Client: The target is a bacterial nucleotidyltransferase: MERIPVDRLVEICRAHGTKSVALFGSVVRGDAGPDSDIDVLVEFGRPVGLLALVRLERELSEAMGRDVDLLTSDAISPHLRDEILRSRQVVYEATG

The starting nanobody, numbered sequentially along its chain, is: EVQLVESGGGLVQAGGSLRLSCVASGIDISHDLLAWYRQPPGNERDWVATIYKHLPNYADSVKGRFTVSRDNAKNTLYLQMNSLEPEDTATYYCWDVDYMIWGQGTLVTVSS

Predicted structure:
């Protein structure tokens, strides 16, 4: 059975210095197919550049075996912000 | 065979409580992102709660009234529903995000 290893997704995100990780979109709503993208929202503990985001997104996509669409809070379209934040499923959050 | 089976639904008066169970077989769900959804009669399926390890998330409409939890030794996901309202009437489904599988559902009816 093909699966999405959420533990592995979290491990990779943490290794890149994220302070929070959430999933959203069709995968968590339960209307995703085998080819659906995995939508991931991250927050970093420090400022990162675009290259760091692209590298994390590619590493996640390779590990998941399907496309990962990586977003940060600053990158959320204003038209979608409320829906994404309301529907997100937090899988990691640093304390402190 | 991989499956999720919900139980614990039934008829309850408003203000009452129920505890739903979702038992997994054929897979170990202890590391999975798990969710409860509900489908009110004639409506679309709505998100209720999600849990990853010890980290729960709740829809605003149930926050403070419902508690999601898991017992990894029993390979089971739970939903404790308190202060039930007629609007909570629905078929409740469990969803395993990692395996992308649904349970068959358990009906909860809350009478006024």
């Amino acid at each position: 059975m093909e699966r999405i290893p959420v533990d592995r997704l979290v491990e990779i995100c943490r290794a890149h210095g994220t302070k929070s990780v959430a999933l959203f979109g069709s995968v968590v709503r339960g209307d995703a197919g085998p080819d659906s993208d995995i939508d991931v929202l991250v927050e970093f503990g420090r400022p990162v550049g675009l290259l760091a985001l692209v590298r994390l997104e590619r590493e996640l996509s390779e590990a998941m075996g399907r496309d990962v669409d990586l977003l940060t809070s600053d990158a959320i379209s204003p038209h979608l912000r409320d829906e994404i934040l309301r529907s997100r499923q937090v899988v990691y959050e640093a304390t402190g | 065979e991989v499956q999720l089976v919900e139980s614990g639904g039934g008829l309850v008066q408003a203000g009452g409580s129920l505890r739903l169970s979702c038992v997994a077989s054929g897979i170990d769900i202890s590391h999975d992102l798990l969710a409860w959804y509900r489908q009110p009669p004639g409506n679309e399926r709505d998100w209720v709660a999600t849990i990853y390890k010890h980290l729960p998330n709740y829809a605003d409409s149930v926050k403070g009234r419902f508690t999601v939890s898991r017992d990894n030794a029993k390979n089971t996901l739970y939903l404790q529903m308190n202060s039930l309202e007629p609007e909570d009437t629905a078929t409740y489904y469990c969803w395993d995000v990692d395996y992308m599988i649904w349970g068959q559902g358990t009906l909860v009816t809350v009478s006024s």

All structures and binding outcomes here are computed, and none is measured.

Does T50Y/Y52A/Y99E leave the binder's predicted affinity intact?

Consultant: No, it drops sharply, and the model cannot place the variant reliably. In the starting binder's CDR2, Thr50 hydrogen-bonds to target Gln89, while Tyr52 covers target Val6, Val10 and Val91 and hydrogen-bonds to Asp7. Tyr99, in CDR3, rests against target Arg3. With all three changed together, no single substitution can take the blame.

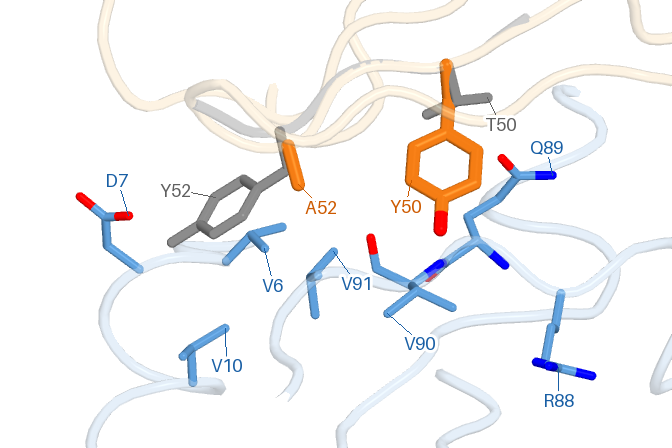
Y52A and T50Y laid onto the earlier pose near target Val6, Asp7, Gln89 and Val91, with old side chains gray, new ones orange and target residues blue. These views use one predicted model apiece and draw its polar contacts as dashes; some don't hold up in repeat predictions, and the text doesn't count them.

Client: Is the target expected to be bound less tightly after D98F?

Consultant: Yes, far less tightly, with no dependable pose. The binder's Asp98, in CDR3, forms a salt bridge with target Arg3 and hydrogen-bonds with the backbone at Ile4 and Val6. A bulky ring probably cannot fit so close to the target's main chain.

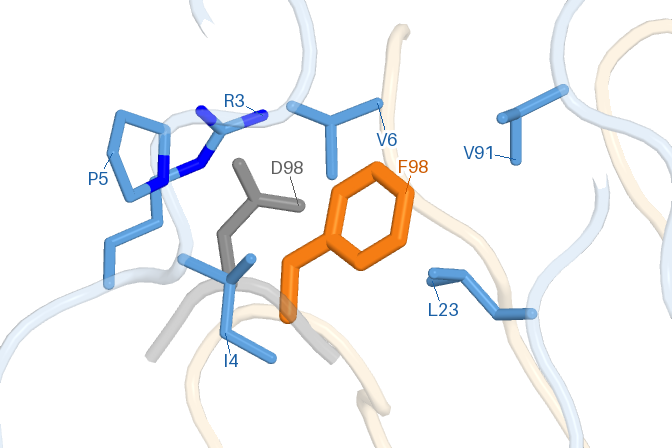
D98F beside target Arg3, Ile4 and Val6.

Client: I'd welcome your opinion on whether N57D pushes predicted affinity up or down.

Consultant: Down, steeply, and the docking becomes uncertain. The binder's Asn57, in CDR2, lies against target Gln89 and Val90 and hydrogen-bonds to the Val90 backbone. Aspartate is similar in size, but is charged and lacks the amide hydrogen-bond donor, which may be what this strand needs.

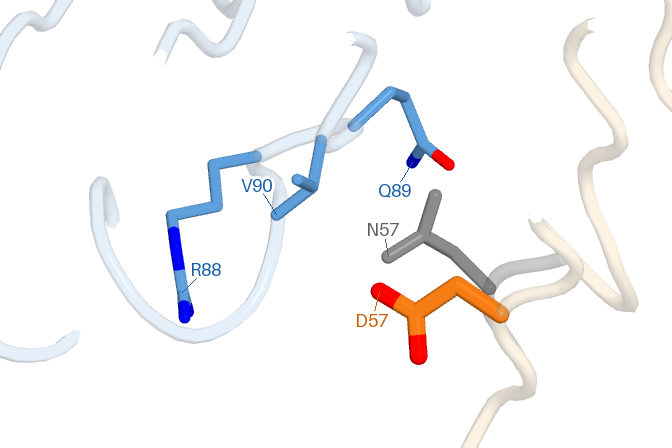
N57D beside target Gln89 and Val90.

Client: Would you keep the Y52N variant or drop it?

Consultant: Drop it; predicted binding suffers badly, and no convincing pose emerges. Asparagine can hydrogen-bond, but is presumably too short and polar to cover the target's valines as the tyrosine ring does.

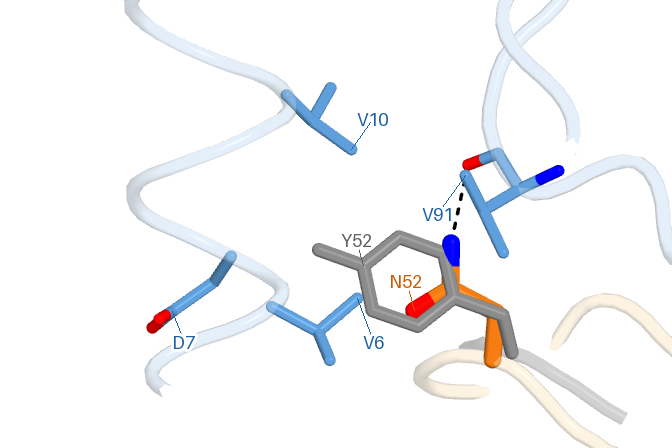
Y52N near target Val6, Asp7, Val10 and Val91.

Client: Does Y52W favour binding or disfavour it?

Consultant: It strongly disfavours it in the prediction, again leaving the pose unresolved. Tryptophan is aromatic, but broader and without tyrosine's hydroxyl, so fitting between the target's valines and Asp7 seems to take more than a ring.

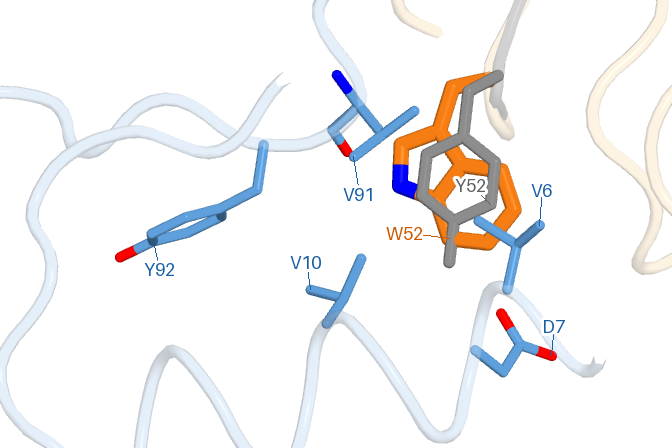
Y52W near target Val6, Asp7, Val10 and Val91.

Client: Can you tell me whether T50Y alone improves or worsens binding?

Consultant: It worsens predicted binding. Tyrosine still touches target Gln89 and also reaches Val28, but threonine's hydrogen bond to Gln89 is gone. The added surface apparently does not make up for losing a compact polar fit.

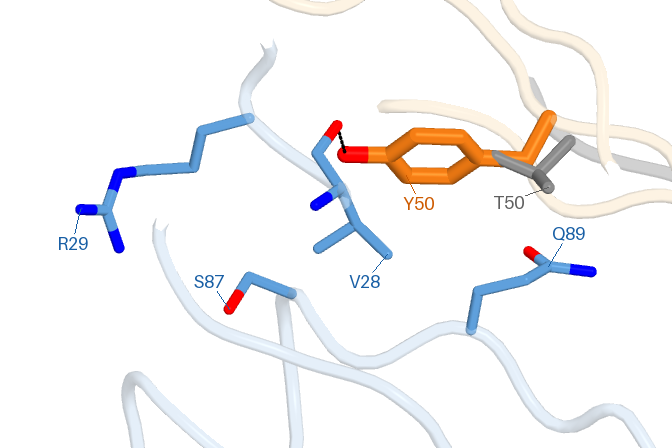
T50Y beside target Val28 and Gln89.

Client: Does D98S leave the modelled affinity intact?

Consultant: It actually increases, making this the best design so far. Serine gives up the salt bridge to target Arg3 and the Val6 contacts, keeping only the backbone pairing with Ile4. Elsewhere, the binder's His31 gains a backbone hydrogen bond to target Arg3, and its Trp95 and Val97 engage target Val28. A small, neutral residue may let CDR3 settle better.

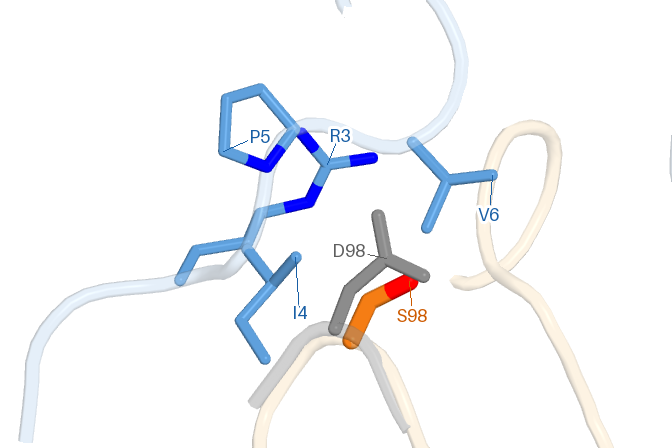
D98S beside target Arg3, Ile4 and Val6.

Client: Will the target be bound less tightly after adding Y99Q?

Consultant: No, more tightly by prediction, so it joins D98S in the best design so far. Glutamine rests against target Arg3 just as tyrosine does. The binder's Leu33 picks up target Val6, while His31 loses its new hydrogen bond. These shifts do not clearly explain the gain, but the ring seems dispensable.

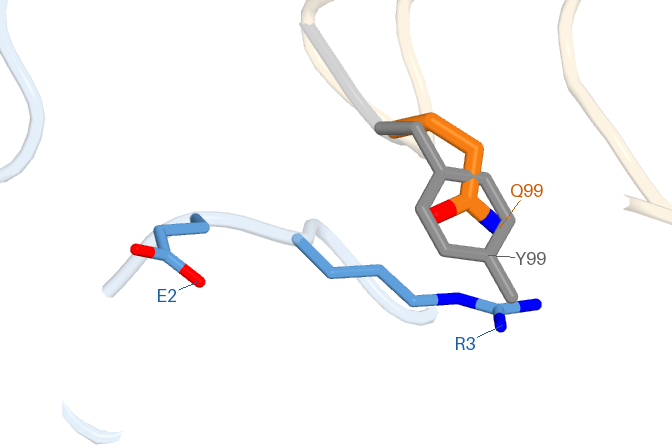
Y99Q near target Glu2 and Arg3.

Client: On that design, does Y52Q push affinity up or down?

Consultant: Far down, the model says. Glutamine still touches target Val6 and Val91 and hydrogen-bonds to Asp7, but no longer lies against Asp7 or bonds to its backbone. The binder's framework Trp47 also loses target Ser87. A flexible amide seems a poor stand-in for tyrosine's flat ring.

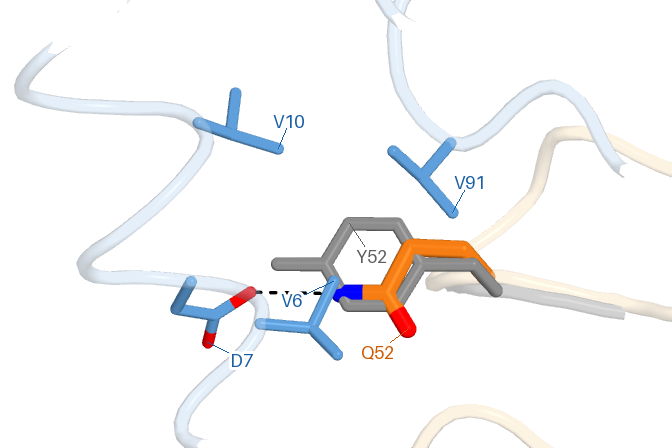
Y52Q near target Val6, Asp7 and Val91.

Client: Would you keep the L55R/N57Q/S98N variant or drop it?

Consultant: Keep it; predicted binding improves, and it becomes the best design so far, with Y99Q retained. In CDR2, Arg55 keeps leucine's contact with target Val90 and trades Val91 and Tyr92 for a salt bridge to Glu93. Gln57 preserves asparagine's contacts. Asn98 touches target Glu2 and Val6 and extends the backbone hydrogen bonding along Arg3 and Ile4.

The binder's framework Trp102 regains a hydrogen bond to the target's Gly30 backbone, though a few contacts go, including the binder's Leu33 with target Val6. The credit cannot be divided among the substitutions from this variant.

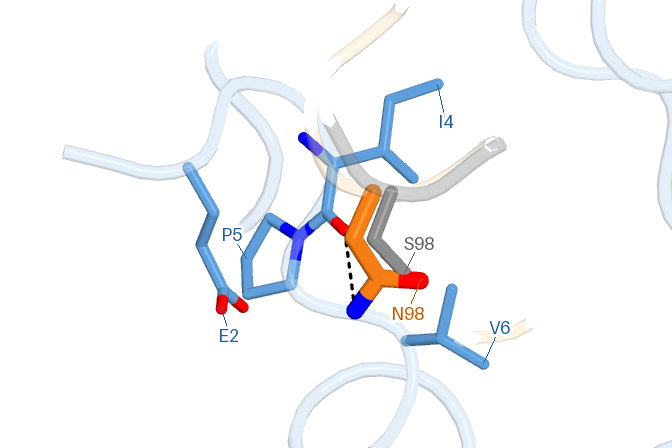
S98N beside target Glu2, Ile4 and Val6.

Client: From there, does L33A favour binding or disfavour it?

Consultant: It heavily disfavours modelled binding, with no trustworthy pose. The binder's Leu33, in CDR1, sits against target Val91. Alanine probably leaves a gap in that hydrophobic contact.

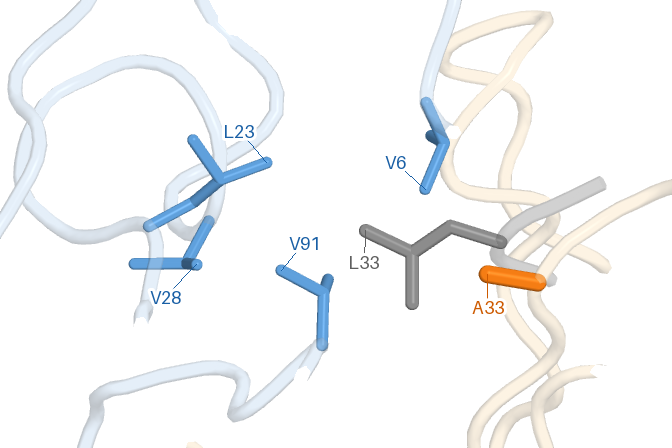
L33A near target Val6, Val28 and Val91.

Client: Can you tell me whether L33I improves or worsens binding?

Consultant: It worsens it greatly in the prediction. Yet isoleucine touches both target Val91 and Val6, and the binder's Gln57 gains a hydrogen bond to the target's Arg88 backbone. The contacts do not explain the loss; perhaps branching next to the backbone suits this position less well than leucine's shape.

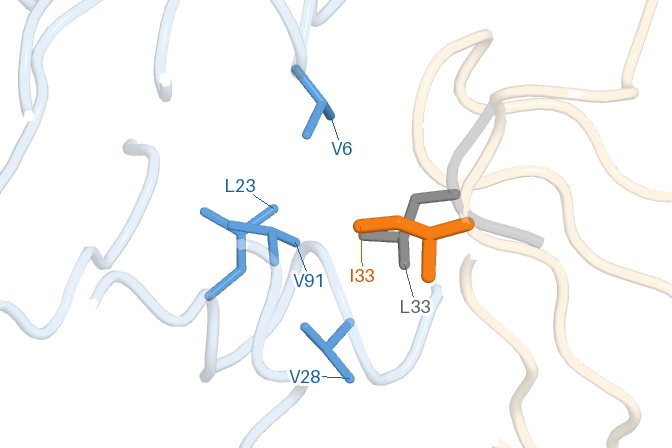
L33I near target Val6, Val28 and Val91.

Client: Does Y52W leave affinity intact on the best design so far?

Consultant: No, predicted affinity drops. Tryptophan keeps target Val6 and Val91 and leans on Asp7, but swaps the hydrogen bond to Asp7 for one to the Val91 backbone. The binder's Lys53 gains a salt bridge to Asp7, which apparently does not compensate. Tyrosine is preferred in both backgrounds.

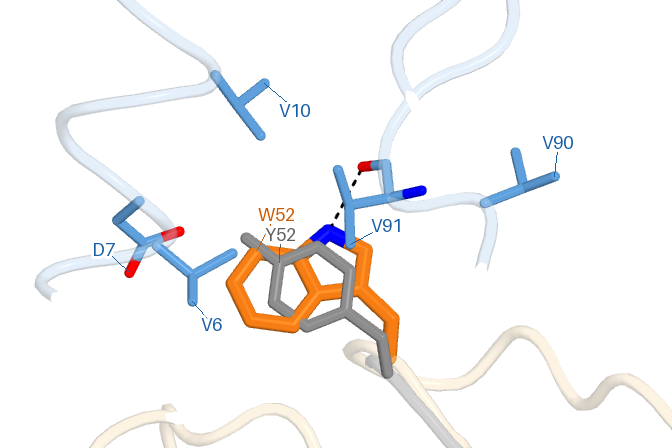
Y52W near target Val6, Asp7 and Val91.

Client: Will the target be bound less tightly after L33M/Y52R/V97I?

Consultant: Yes, much less tightly by computation, and no clear pose is found. The binder's Leu33 and Tyr52 both contact target Val91, while its Val97, in CDR3, only grazes target Ile4 and Val27. Putting a charge against the valines could be costly, but the substitutions cannot be separated here.

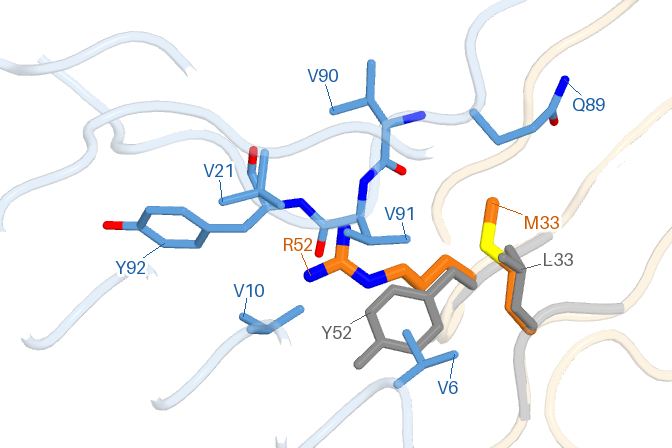
Y52R and L33M laid onto the earlier pose near target Val6, Val10 and Val91.

Client: What is your opinion of R55T: affinity up or down?

Consultant: Neither direction, the prediction suggests, so Arg55 stays. Threonine loses the Val90 contact and the Glu93 salt bridge and makes no lasting contact with the target. That bridge apparently contributes little, as is common for charge pairs exposed to water.

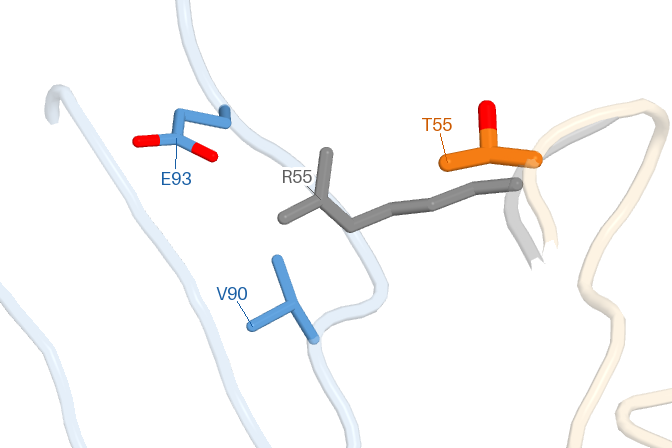
R55T near target Val90 and Glu93.

Client: Would you keep the R55S variant or drop it?

Consultant: Either way; predicted binding hardly shifts, and the best design so far is unchanged. Serine likewise lets go of target Val90 and Glu93. This suggests that Arg55's contacts are not what drives the gain from L55R/N57Q/S98N.

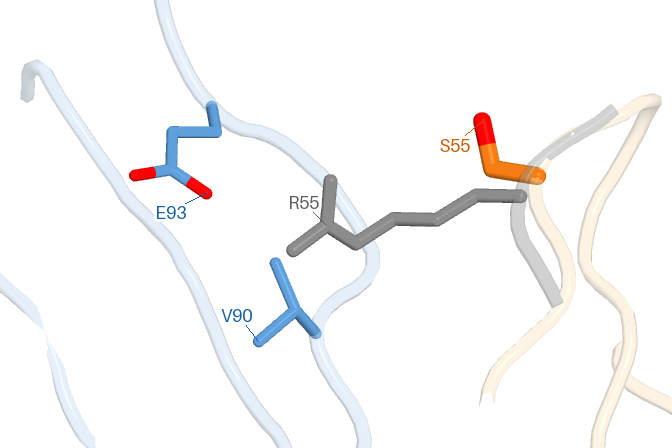
R55S near target Val90 and Glu93.

Client: Does T50N favour binding or disfavour it?

Consultant: It disfavours it in the model. Asparagine keeps both the contact and the hydrogen bond with target Gln89. However, the binder's Gln57 stops resting on target Gln89 and Val90 and gains a bond to the Arg88 backbone. As with tyrosine, a residue larger than threonine may disturb the fit along this strand.

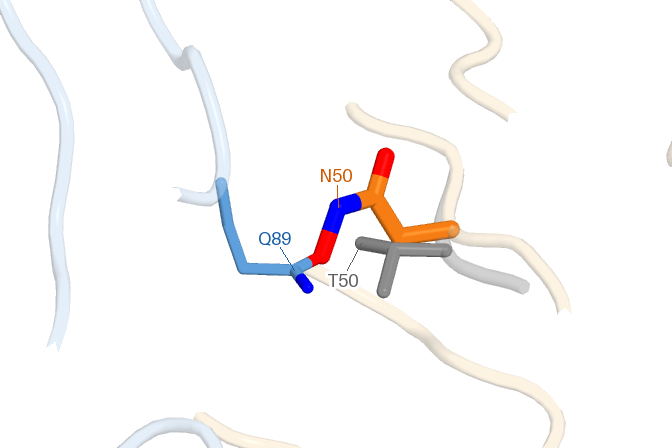
T50N beside target Gln89.

Client: Which design is best overall?

Consultant: The one carrying L55R/N57Q/D98N/Y99Q relative to the start. It is predicted to bind far better than the starting nanobody, with a confidently modelled interface.

Its sequence is: EVQLVESGGGLVQAGGSLRLSCVASGIDISHDLLAWYRQPPGNERDWVATIYKHRPQYADSVKGRFTVSRDNAKNTLYLQMNSLEPEDTATYYCWDVNQMIWGQGTLVTVSS

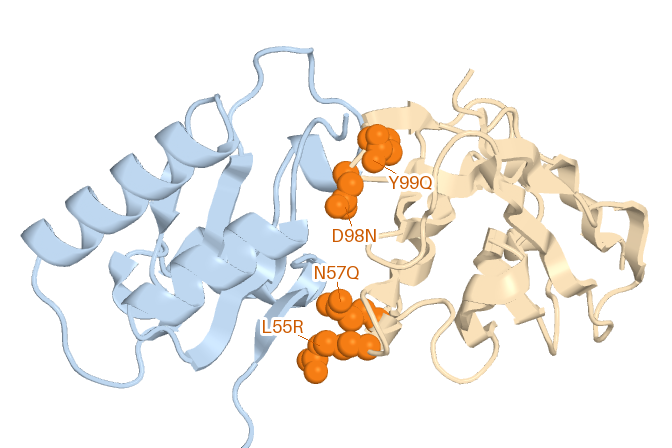
The whole final complex, with the target pale blue, the binder pale orange and side chains that differ from the start as orange spheres.

Client: What does this target want from a binder?

Consultant: The predictions favour a closely fitted hydrophobic cover over target Val6 and Val91, supplied by the binder's Leu33 and Tyr52, with the tyrosine also hydrogen-bonding to target Asp7. Along target Gln89 and Val90, they favour compact, polar Thr50 and a neutral amide at binder position 57. Against the target's N-terminal backbone, they favour a small, uncharged polar residue at binder position 98, with glutamine over tyrosine at 99. Binder position 55 accepts arginine, threonine or serine about equally.

The binder's Tyr37, Trp95 and Trp102 hydrogen-bond to the target backbone from Val27 to Gly30, though no variant tests them. Its Asp32, also untested, ends up near the like charge of target Glu2.

The predictions argue against replacing the binder's Leu33 or Tyr52, even with close relatives, and against enlarging Thr50, putting aspartate at 57 or placing a bulky ring at 98.